Binder design against a glycosyltransferase from Halobacteria

Target sequence: MDGASVVVFTDTYLPTVNGVTYTIKTWRERWERRGGRMDVVFPRAAGHDPDPGEYSVRSVAFPFYDGFRVAAPRVPRRVRRGDLDVVHSHTPFSLGLAGLRLASRREVPFVASYHTPTAEYADYLTSNPRLERGIESMSTRYERWFLSRADAVIVPSAETRDRLASLG

Starting minibinder sequence: MLFYSVTRKDDDDDDIRTYILQFRNGNGTIVLEIRIDKRSGRRTSSSRTTKNDDGDDDDSEAVYVR

Folding the sequences together gives this model.
């Protein structure tokens, strides 16, 4: 085991504390204790200044899902040009997609974490039943596409893994 | 608790870069080998799974590989 460099991309991060943020902080601590490097690309928000190895991207709040933000789908220059062995996206939105693109351009493994199905939140975006069903369908198709690009998908449980496998 | 390690192999006599990702939780270990052609970007992978005799926690994080 060598000191591998991982870059994490996430659409939610400090100062919001949720399961995704907790997971990233815990993994980063463990990774770096073992001699590796794990940098984080996250959406800029008031209340958290970047620590060393954290890189913010300009963003706006997402009003329908607390703790998530809409960031420009950009890779900070230091990350784009830096050492990189693996990209790990913890969420599939603008920054998660930026991570996928980086992994493709740098020709490195891409790992995706699947914390919450995106289709479960479609009803928060509209009350129109036809539009809601359309959003759910497109969200599911996007999610499957996104996860299909990953060399490995980390899920919160074996039950969730089995559910994903049954969907396709 | 799931965690993983990464090993990179870069062979000067070969156009292939190889990554070994090893995922481990209470239920077992998955070793994923990813081979990437440096010229084309084409990738292939293979995996091997080993289950622990003591692994029975359905609530632990798991890995799905293609």
């Amino acid at each position: 085991m060598d000191g591998a460099s991982v870059v994490v991309f996430t659409d939610t991060y400090l100062p919001t504390v949720n399961g995704v943020t907790y997971t990233i902080k815990t993994w980063r601590e463990r990774w770096e204790r073992r001699g590796g490097r794990m940098d984080v690309v996250f959406p800029r928000a008031a209340g958290h200044d970047p620590d060393p190895g954290e890189y913010s991207v300009r963003s706006v709040a997402f009003p329908f899902y607390d703790g998530f933000r809409v960031a420009a789908p950009r890779v900070p220059r230091r990350v784009r040009r830096g050492d990189l062995d693996v990209v790990h996206s913890h969420t599939p939105f603008s920054l998660g997609l930026a991570g996928l693109r980086l992994a493709s351009r740098r020709e490195v493994p891409f790992v995706a974490s699947y914390h919450t199905p995106t289709a479960e939140y479609a009803d928060y975006l509209t009350s129109n039943p036809r539009l809601e069903r359309g959003i759910e369908s497109m969200s599911t198709r996007y999610e499957r596409w996104f996860l299909s690009r990953a060399d490995a998908v980390i899920v919160p449980s074996a039950e969730t893994r089995d559910r994903l496998a049954s969907l396709g | 608790m799931l965690f993983y390690s990464v090993t990179r192999k870069d062979d000067d006599d070969d156009d292939i870069r190889t990554y070994i990702l090893q995922f481990r939780n209470g239920n077992g270990t998955i070793v994923l080998e990813i081979r990437i052609d440096k010229r084309s970007g084409r990738r292939t992978s293979s995996s091997r799974t080993t289950k622990n005799d003591d692994g029975d926690d359905d609530d632990s994080e798991a890995v799905y590989v293609r």

All structures described here, and all gains, losses and ties in binding, are computed estimates rather than measurements.

1. Glu61Gln is likely neutral for binding, relative to the starting design. Binder Glu61 lies in a loop against target Pro156, and glutamine keeps that contact while reaching Ile154 and Val155. The amide has much the same shape as the carboxylate, so the tie suggests that the charge matters little here. The change is not kept.

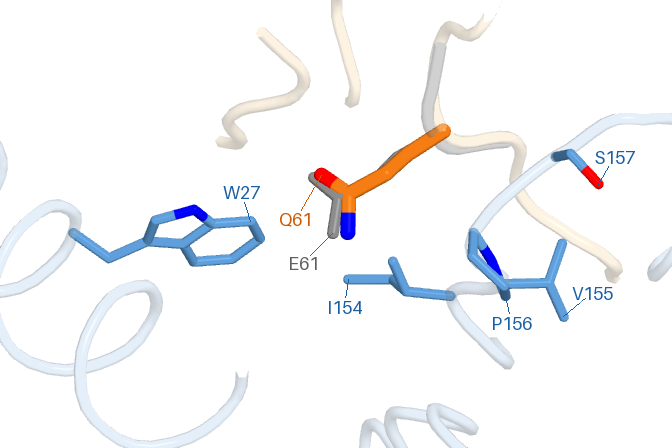
Glu61Gln near target Ile154, Val155 and Pro156, with the old side chain in gray, the new one in orange and target residues in blue. In every panel, a dashed line is a polar contact in that particular model; a bond that most other predictions lack is treated as absent in the text.

2. For the Ala62Ser variant, the interface is predicted to bind worse. Binder Ala62, in the fifth strand, pairs its backbone with target Val155 and rests against Arg161. Serine does both and adds a hydrogen bond to Arg161. Elsewhere, binder Tyr64 gains contact with target Val155 and binder Arg66 with Asp151, but binder Phe23 parts from Ile154 and Val65 from Ala152. The new hydrogen bond may not repay the nonpolar packing lost in this rearrangement, and alanine stays.

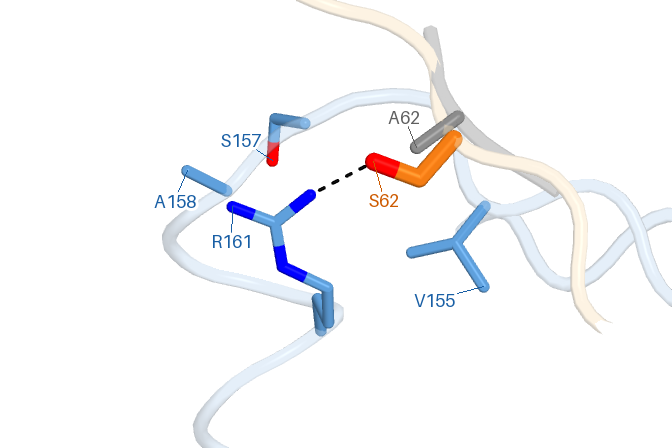
Ala62Ser beside target Val155, Ala158 and Arg161.

3. It would seem that Ser47Arg leaves predicted affinity lower. Neither residue at this site in the binder's fourth strand keeps steady contact with the target. Binder Leu32 loses its contact with target Asp151, however, and Val65 its contact with Ala152, so the long, charged side chain may act indirectly by unsettling the sheet. Serine stays.

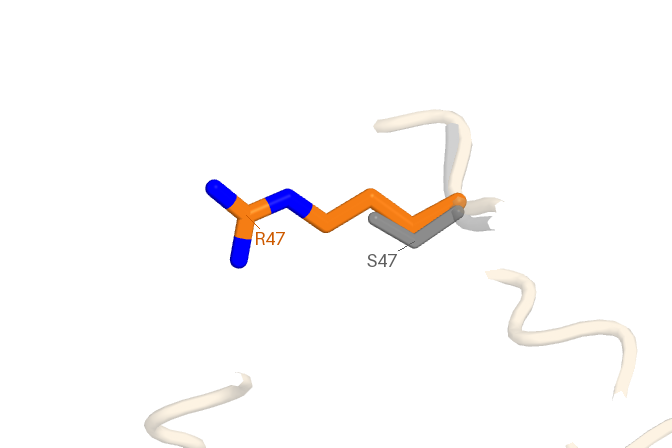
Ser47Arg, with no target residue near enough to be drawn.

4. Introduced into this binder, Glu61Ala is a predicted setback. Alanine still touches target Pro156. Binder Tyr64 and Arg66 gain contacts with target Val155 and Asp151, but binder Val65 leaves Ala152, and binder Arg24 comes close to the like charge of target Arg34. Since glutamine is tolerated, the length or polarity of residue 61 probably matters more than its charge. Glutamate stays.

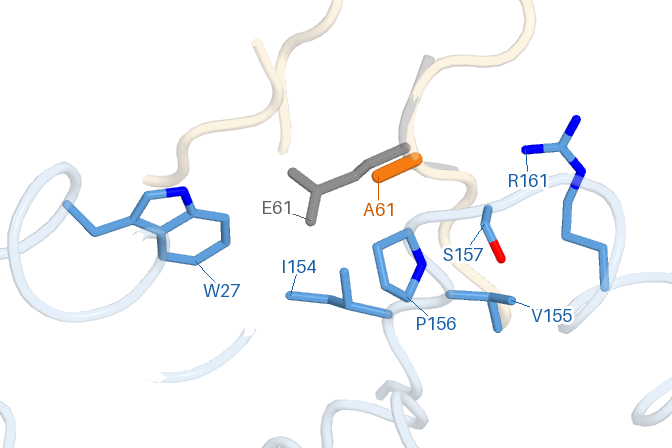
Glu61Ala near target Ile154, Val155 and Pro156.

5. One would expect the Phe3Trp variant to bind about as tightly as the starting design. Binder Phe3, in the first strand, lies against Trp27, Arg30 and Trp31 of a target helix. The larger indole keeps these neighbors and extends to Arg34, yet the extra aromatic surface brings no evident benefit. The change is not kept.

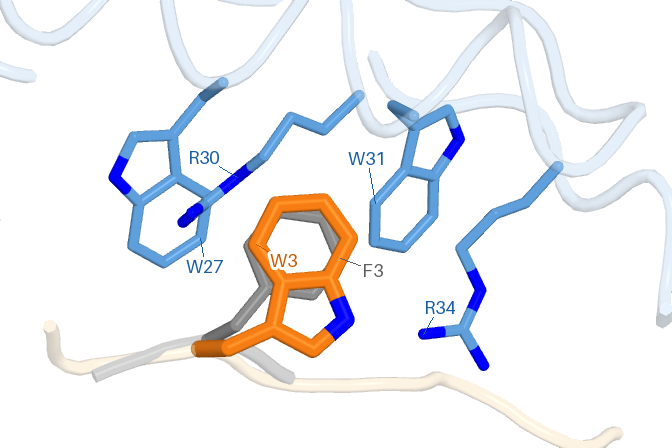
Phe3Trp against target Trp27, Arg30, Trp31 and Arg34.

6. Given Phe3Ser, the variant is expected to surpass the starting design. Serine gives up the ring's packing and only grazes target Trp27 and Arg34, and binder Val6 loses contact with target Ala4. In exchange, the backbone of binder Tyr4 forms a hydrogen bond with target Arg34. A plausible reading is that a small side chain lets the arginine reach the edge of the strand, which neither aromatic ring allows. This variant becomes the best design so far.

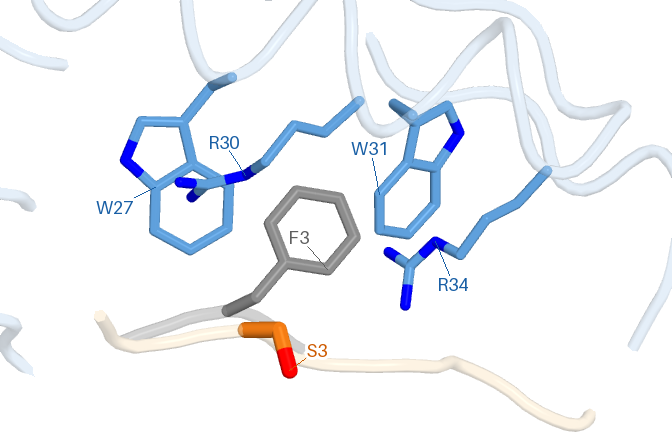
Phe3Ser beside target Trp27, Arg30, Trp31 and Arg34.

7. Lys38Trp is likely detrimental to binding, relative to the best design so far. Lysine and tryptophan alike merely brush target Glu107 from a binder loop, and the only new contact is a distant one, between binder Met1 and target Arg30. The loss may reflect the removal of a positive charge near the glutamate, or the exposure of a large ring with little to cover. Lysine stays.

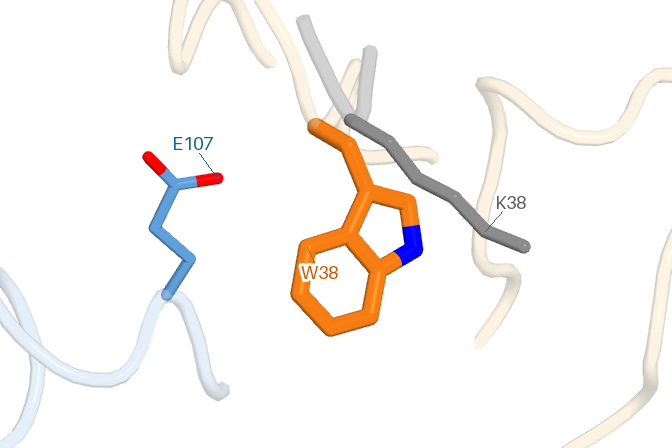
Lys38Trp near target Glu107.

8. With Val6Ile, the modelled interface binds worse. Binder Val6, in the first strand, sits against target Trp31 and Val86 and makes a backbone hydrogen bond with target Met1. Isoleucine keeps the nonpolar contacts and adds Ala4, but the backbone bond disappears, and binder Glu61 loses touch with target Pro156. The additional carbon may crowd the site and shift the binder. Valine stays.

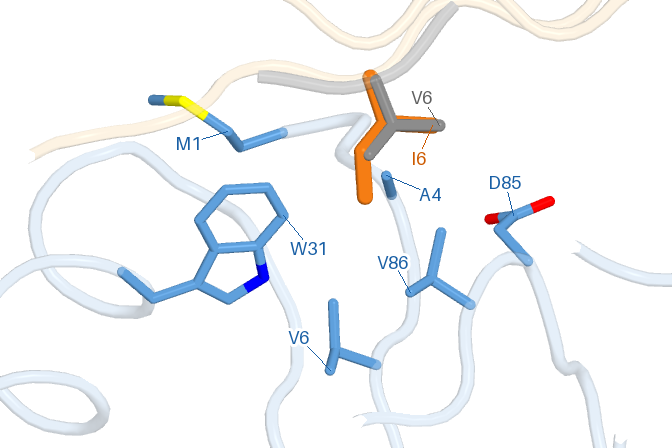
Val6Ile among target Met1, Ala4, Trp31 and Val86.

9. Leu21Phe appears to leave predicted affinity where it was. From the second strand, binder Leu21 touches target Pro109, while phenylalanine also reaches Val86 and Val111. Binder Tyr19 meanwhile loses its contact with target Val108, so gain and loss may cancel. This nonpolar patch seems to accept either side chain, and the change is not kept.

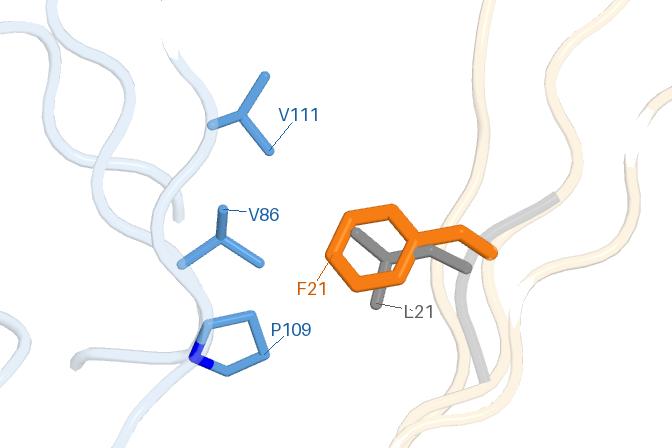
Leu21Phe against target Val86, Pro109 and Val111.

10. In this binder, Asp59Ile is predicted to be a severe setback. Residue 59 belongs to an acidic binder loop and has no steady contact with the target in either form, so the contacts do not explain the result. A branched, hydrophobic side chain may disfavor the loop shape that leads into the fifth strand. Aspartate stays.

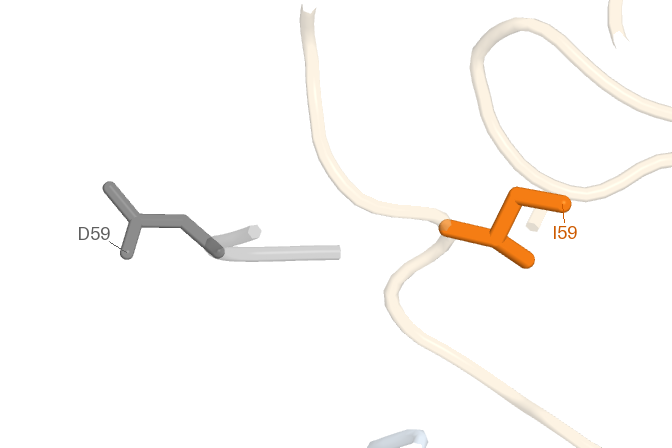
Asp59Ile, with the old binder laid onto the new pose and no target residue close enough to show.

11. One would expect the Gly41Ala variant to bind far more weakly than the best design so far. Binder Gly41, in the fourth strand, has only glancing contact with target Glu107. The alanine variant cannot be placed on the target with confidence, so its contacts are unknown. Glycine permits backbone angles and close approaches that a methyl group hinders, and either may be needed here. Glycine stays.

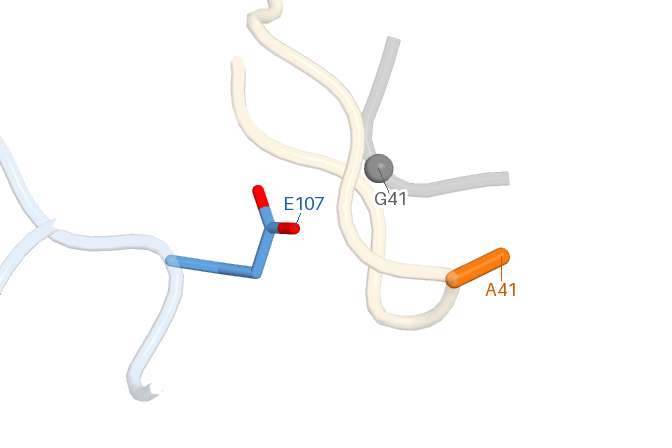
Gly41Ala near target Glu107.

12. Given Asp58Leu, the variant is expected to fall short of the best design so far. In the binder's acidic loop, Asp58 skims target Ser157 and Ala158, and leucine is just as loosely engaged with Ala158 and Arg161. Binder Tyr64 trades target Ala165 for Val155, and binder Arg66 gains a backbone bond to Asp151. Leucine apparently finds no pocket to make up for the loss of a negative charge in the vicinity of Arg161. Aspartate stays.

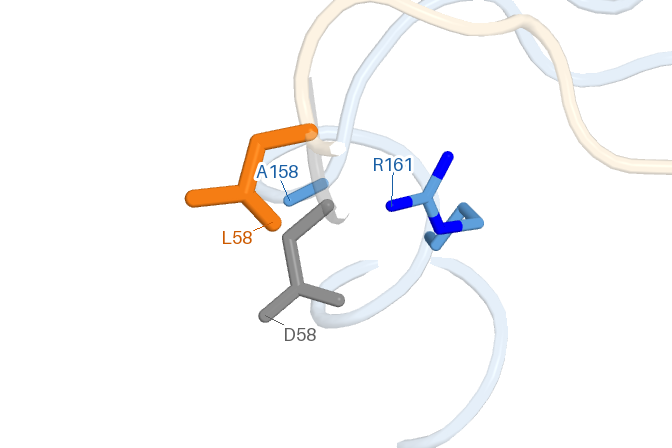
Asp58Leu near target Ala158 and Arg161.

13. Tyr64Asp is likely to be highly detrimental to binding. Binder Tyr64, in the fifth strand, pairs its backbone with target Val153 and lays its side chain against Val153, Arg161 and Ala165. Aspartate keeps none of this and only skirts Ala150, Asp151 and Ala152, while binder Ala62 loses its packing against Arg161. A short, charged side chain cannot cover the same nonpolar surface and is a poor strand former, which probably explains why the pairing fails too. Tyrosine stays.

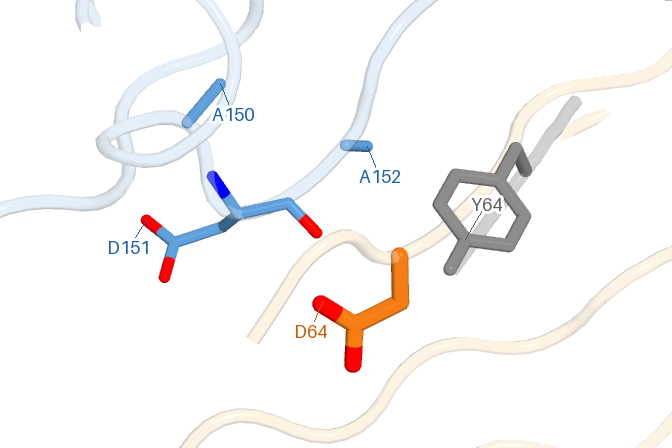
Tyr64Asp near target Ala150, Asp151 and Ala152, with the old binder laid onto the new pose.

14. For the Gly28Glu variant, the interface is predicted to bind better. Binder Gly28, in the third strand, has no lasting contact with the target, whereas glutamate forms a salt bridge with Arg161. Binder Glu61 also gains contact with target Val155. The benefit probably comes from pairing opposite charges at a previously unused position, while Ala62 and Tyr64 go on packing against the same arginine. The best design so far now carries Phe3Ser/Gly28Glu.

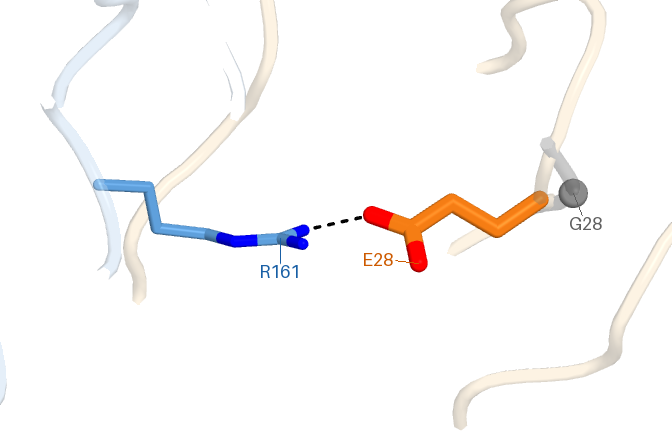
Gly28Glu beside target Arg161.

15. It would seem that Ser3Phe, which restores the original residue, leaves predicted affinity lower. The ring again lies against target Trp27, Arg30 and Trp31, as well as Arg34, and binder Val6 regains target Ala4. The hydrogen bond from Arg34 to the backbone of binder Tyr4 is lost. This mirrors variant 6, now with Glu28 present, and supports the inference that the backbone bond is worth more than the ring's packing. Serine stays.

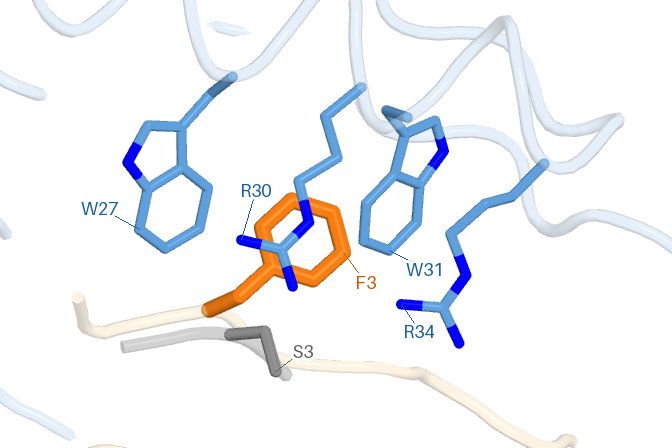
Ser3Phe against target Trp27, Arg30, Trp31 and Arg34.

16. Introduced into the binder's first strand, Ser5Thr is predicted to be a neutral change. Serine rests against target Met1, whereas threonine makes only faint contact with Asp2 and Arg34. Both are small and carry a hydroxyl, and the tie suggests that the contact with the end of the target chain contributes little. The change is not kept.

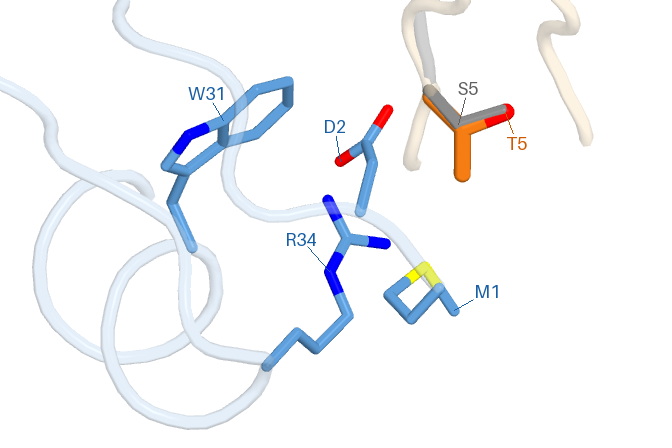
Ser5Thr near target Met1, Asp2 and Arg34.

17. One would expect the Val6Ala variant to bind about as tightly as the best design so far. Alanine gives up the packing of binder Val6 against target Trp31 and Val86, keeping only a light touch on Ala4 and Val86. Taken with the isoleucine result, this suggests that the site tolerates a smaller side chain more readily than a larger one. The change is not kept.

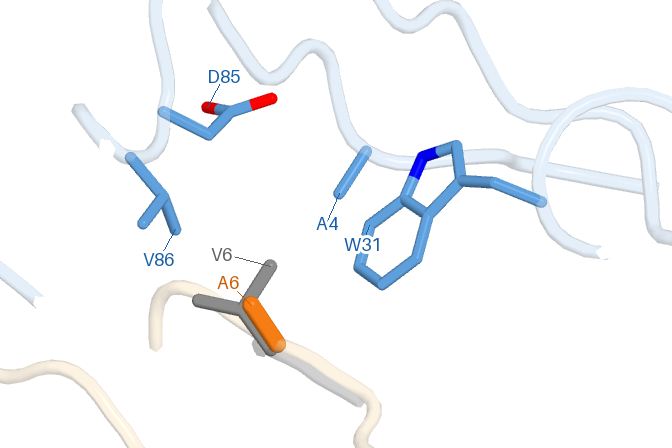
Val6Ala among target Ala4, Trp31 and Val86.

18. Given Lys51Arg, the variant is expected to roughly equal the best design so far. Neither side chain at this position in the binder's fourth strand engages the target steadily, and the positive charge is conserved, which is consistent with the tie. The change is not kept.

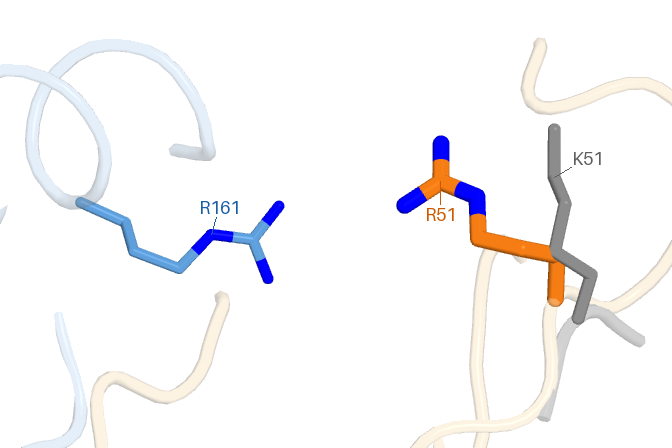
Lys51Arg, with target Arg161 nearby.

The best design overall is variant 14, carrying Phe3Ser/Gly28Glu. It is predicted to bind far better than the starting design, and its interface is modelled with confidence.

Final sequence: MLSYSVTRKDDDDDDIRTYILQFRNGNETIVLEIRIDKRSGRRTSSSRTTKNDDGDDDDSEAVYVR

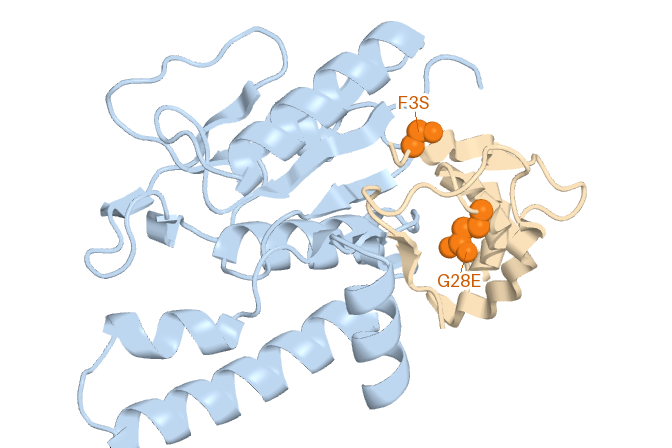
The whole final complex, with the target in pale blue, the binder in pale orange and the side chains changed by Phe3Ser/Gly28Glu as orange spheres.

The predictions favor a binder whose fifth strand pairs with target Val153 and Val155, with alanine rather than serine at binder position 62 and a large side chain such as tyrosine at 64 to cover Val153, Arg161 and Ala165. They favor glutamate at 28 to meet target Arg161, and glutamate or glutamine at 61. At the target helix bearing Trp27 and Trp31, they prefer a small serine at binder position 3, apparently because it lets target Arg34 reach the backbone of binder Tyr4. Position 6 accepts valine or alanine, and position 21 leucine or phenylalanine.

The rest of the modelled interface rests on residues that are never varied, so their individual worth is untested. Binder Leu2, Tyr4 and Phe23 cover target Ile154, and Tyr4 also lies against Trp27 and Trp31 and hydrogen-bonds to His88. Binder Tyr19, Ile34 and Ile36 cover the target loop from Glu107 to Pro109, and binder Arg43 forms a salt bridge with target Asp151.

The predictions disfavor aromatic rings at binder positions 3 and 38, extra bulk at 6, arginine at 47, and hydrophobic replacements for Asp58 and Asp59. The heaviest predicted penalties follow the replacement of Tyr64, Gly41 and Asp59. Since Gly41 and Asp59 hardly meet the target, a lack of contacts does not mean that a position is free to change.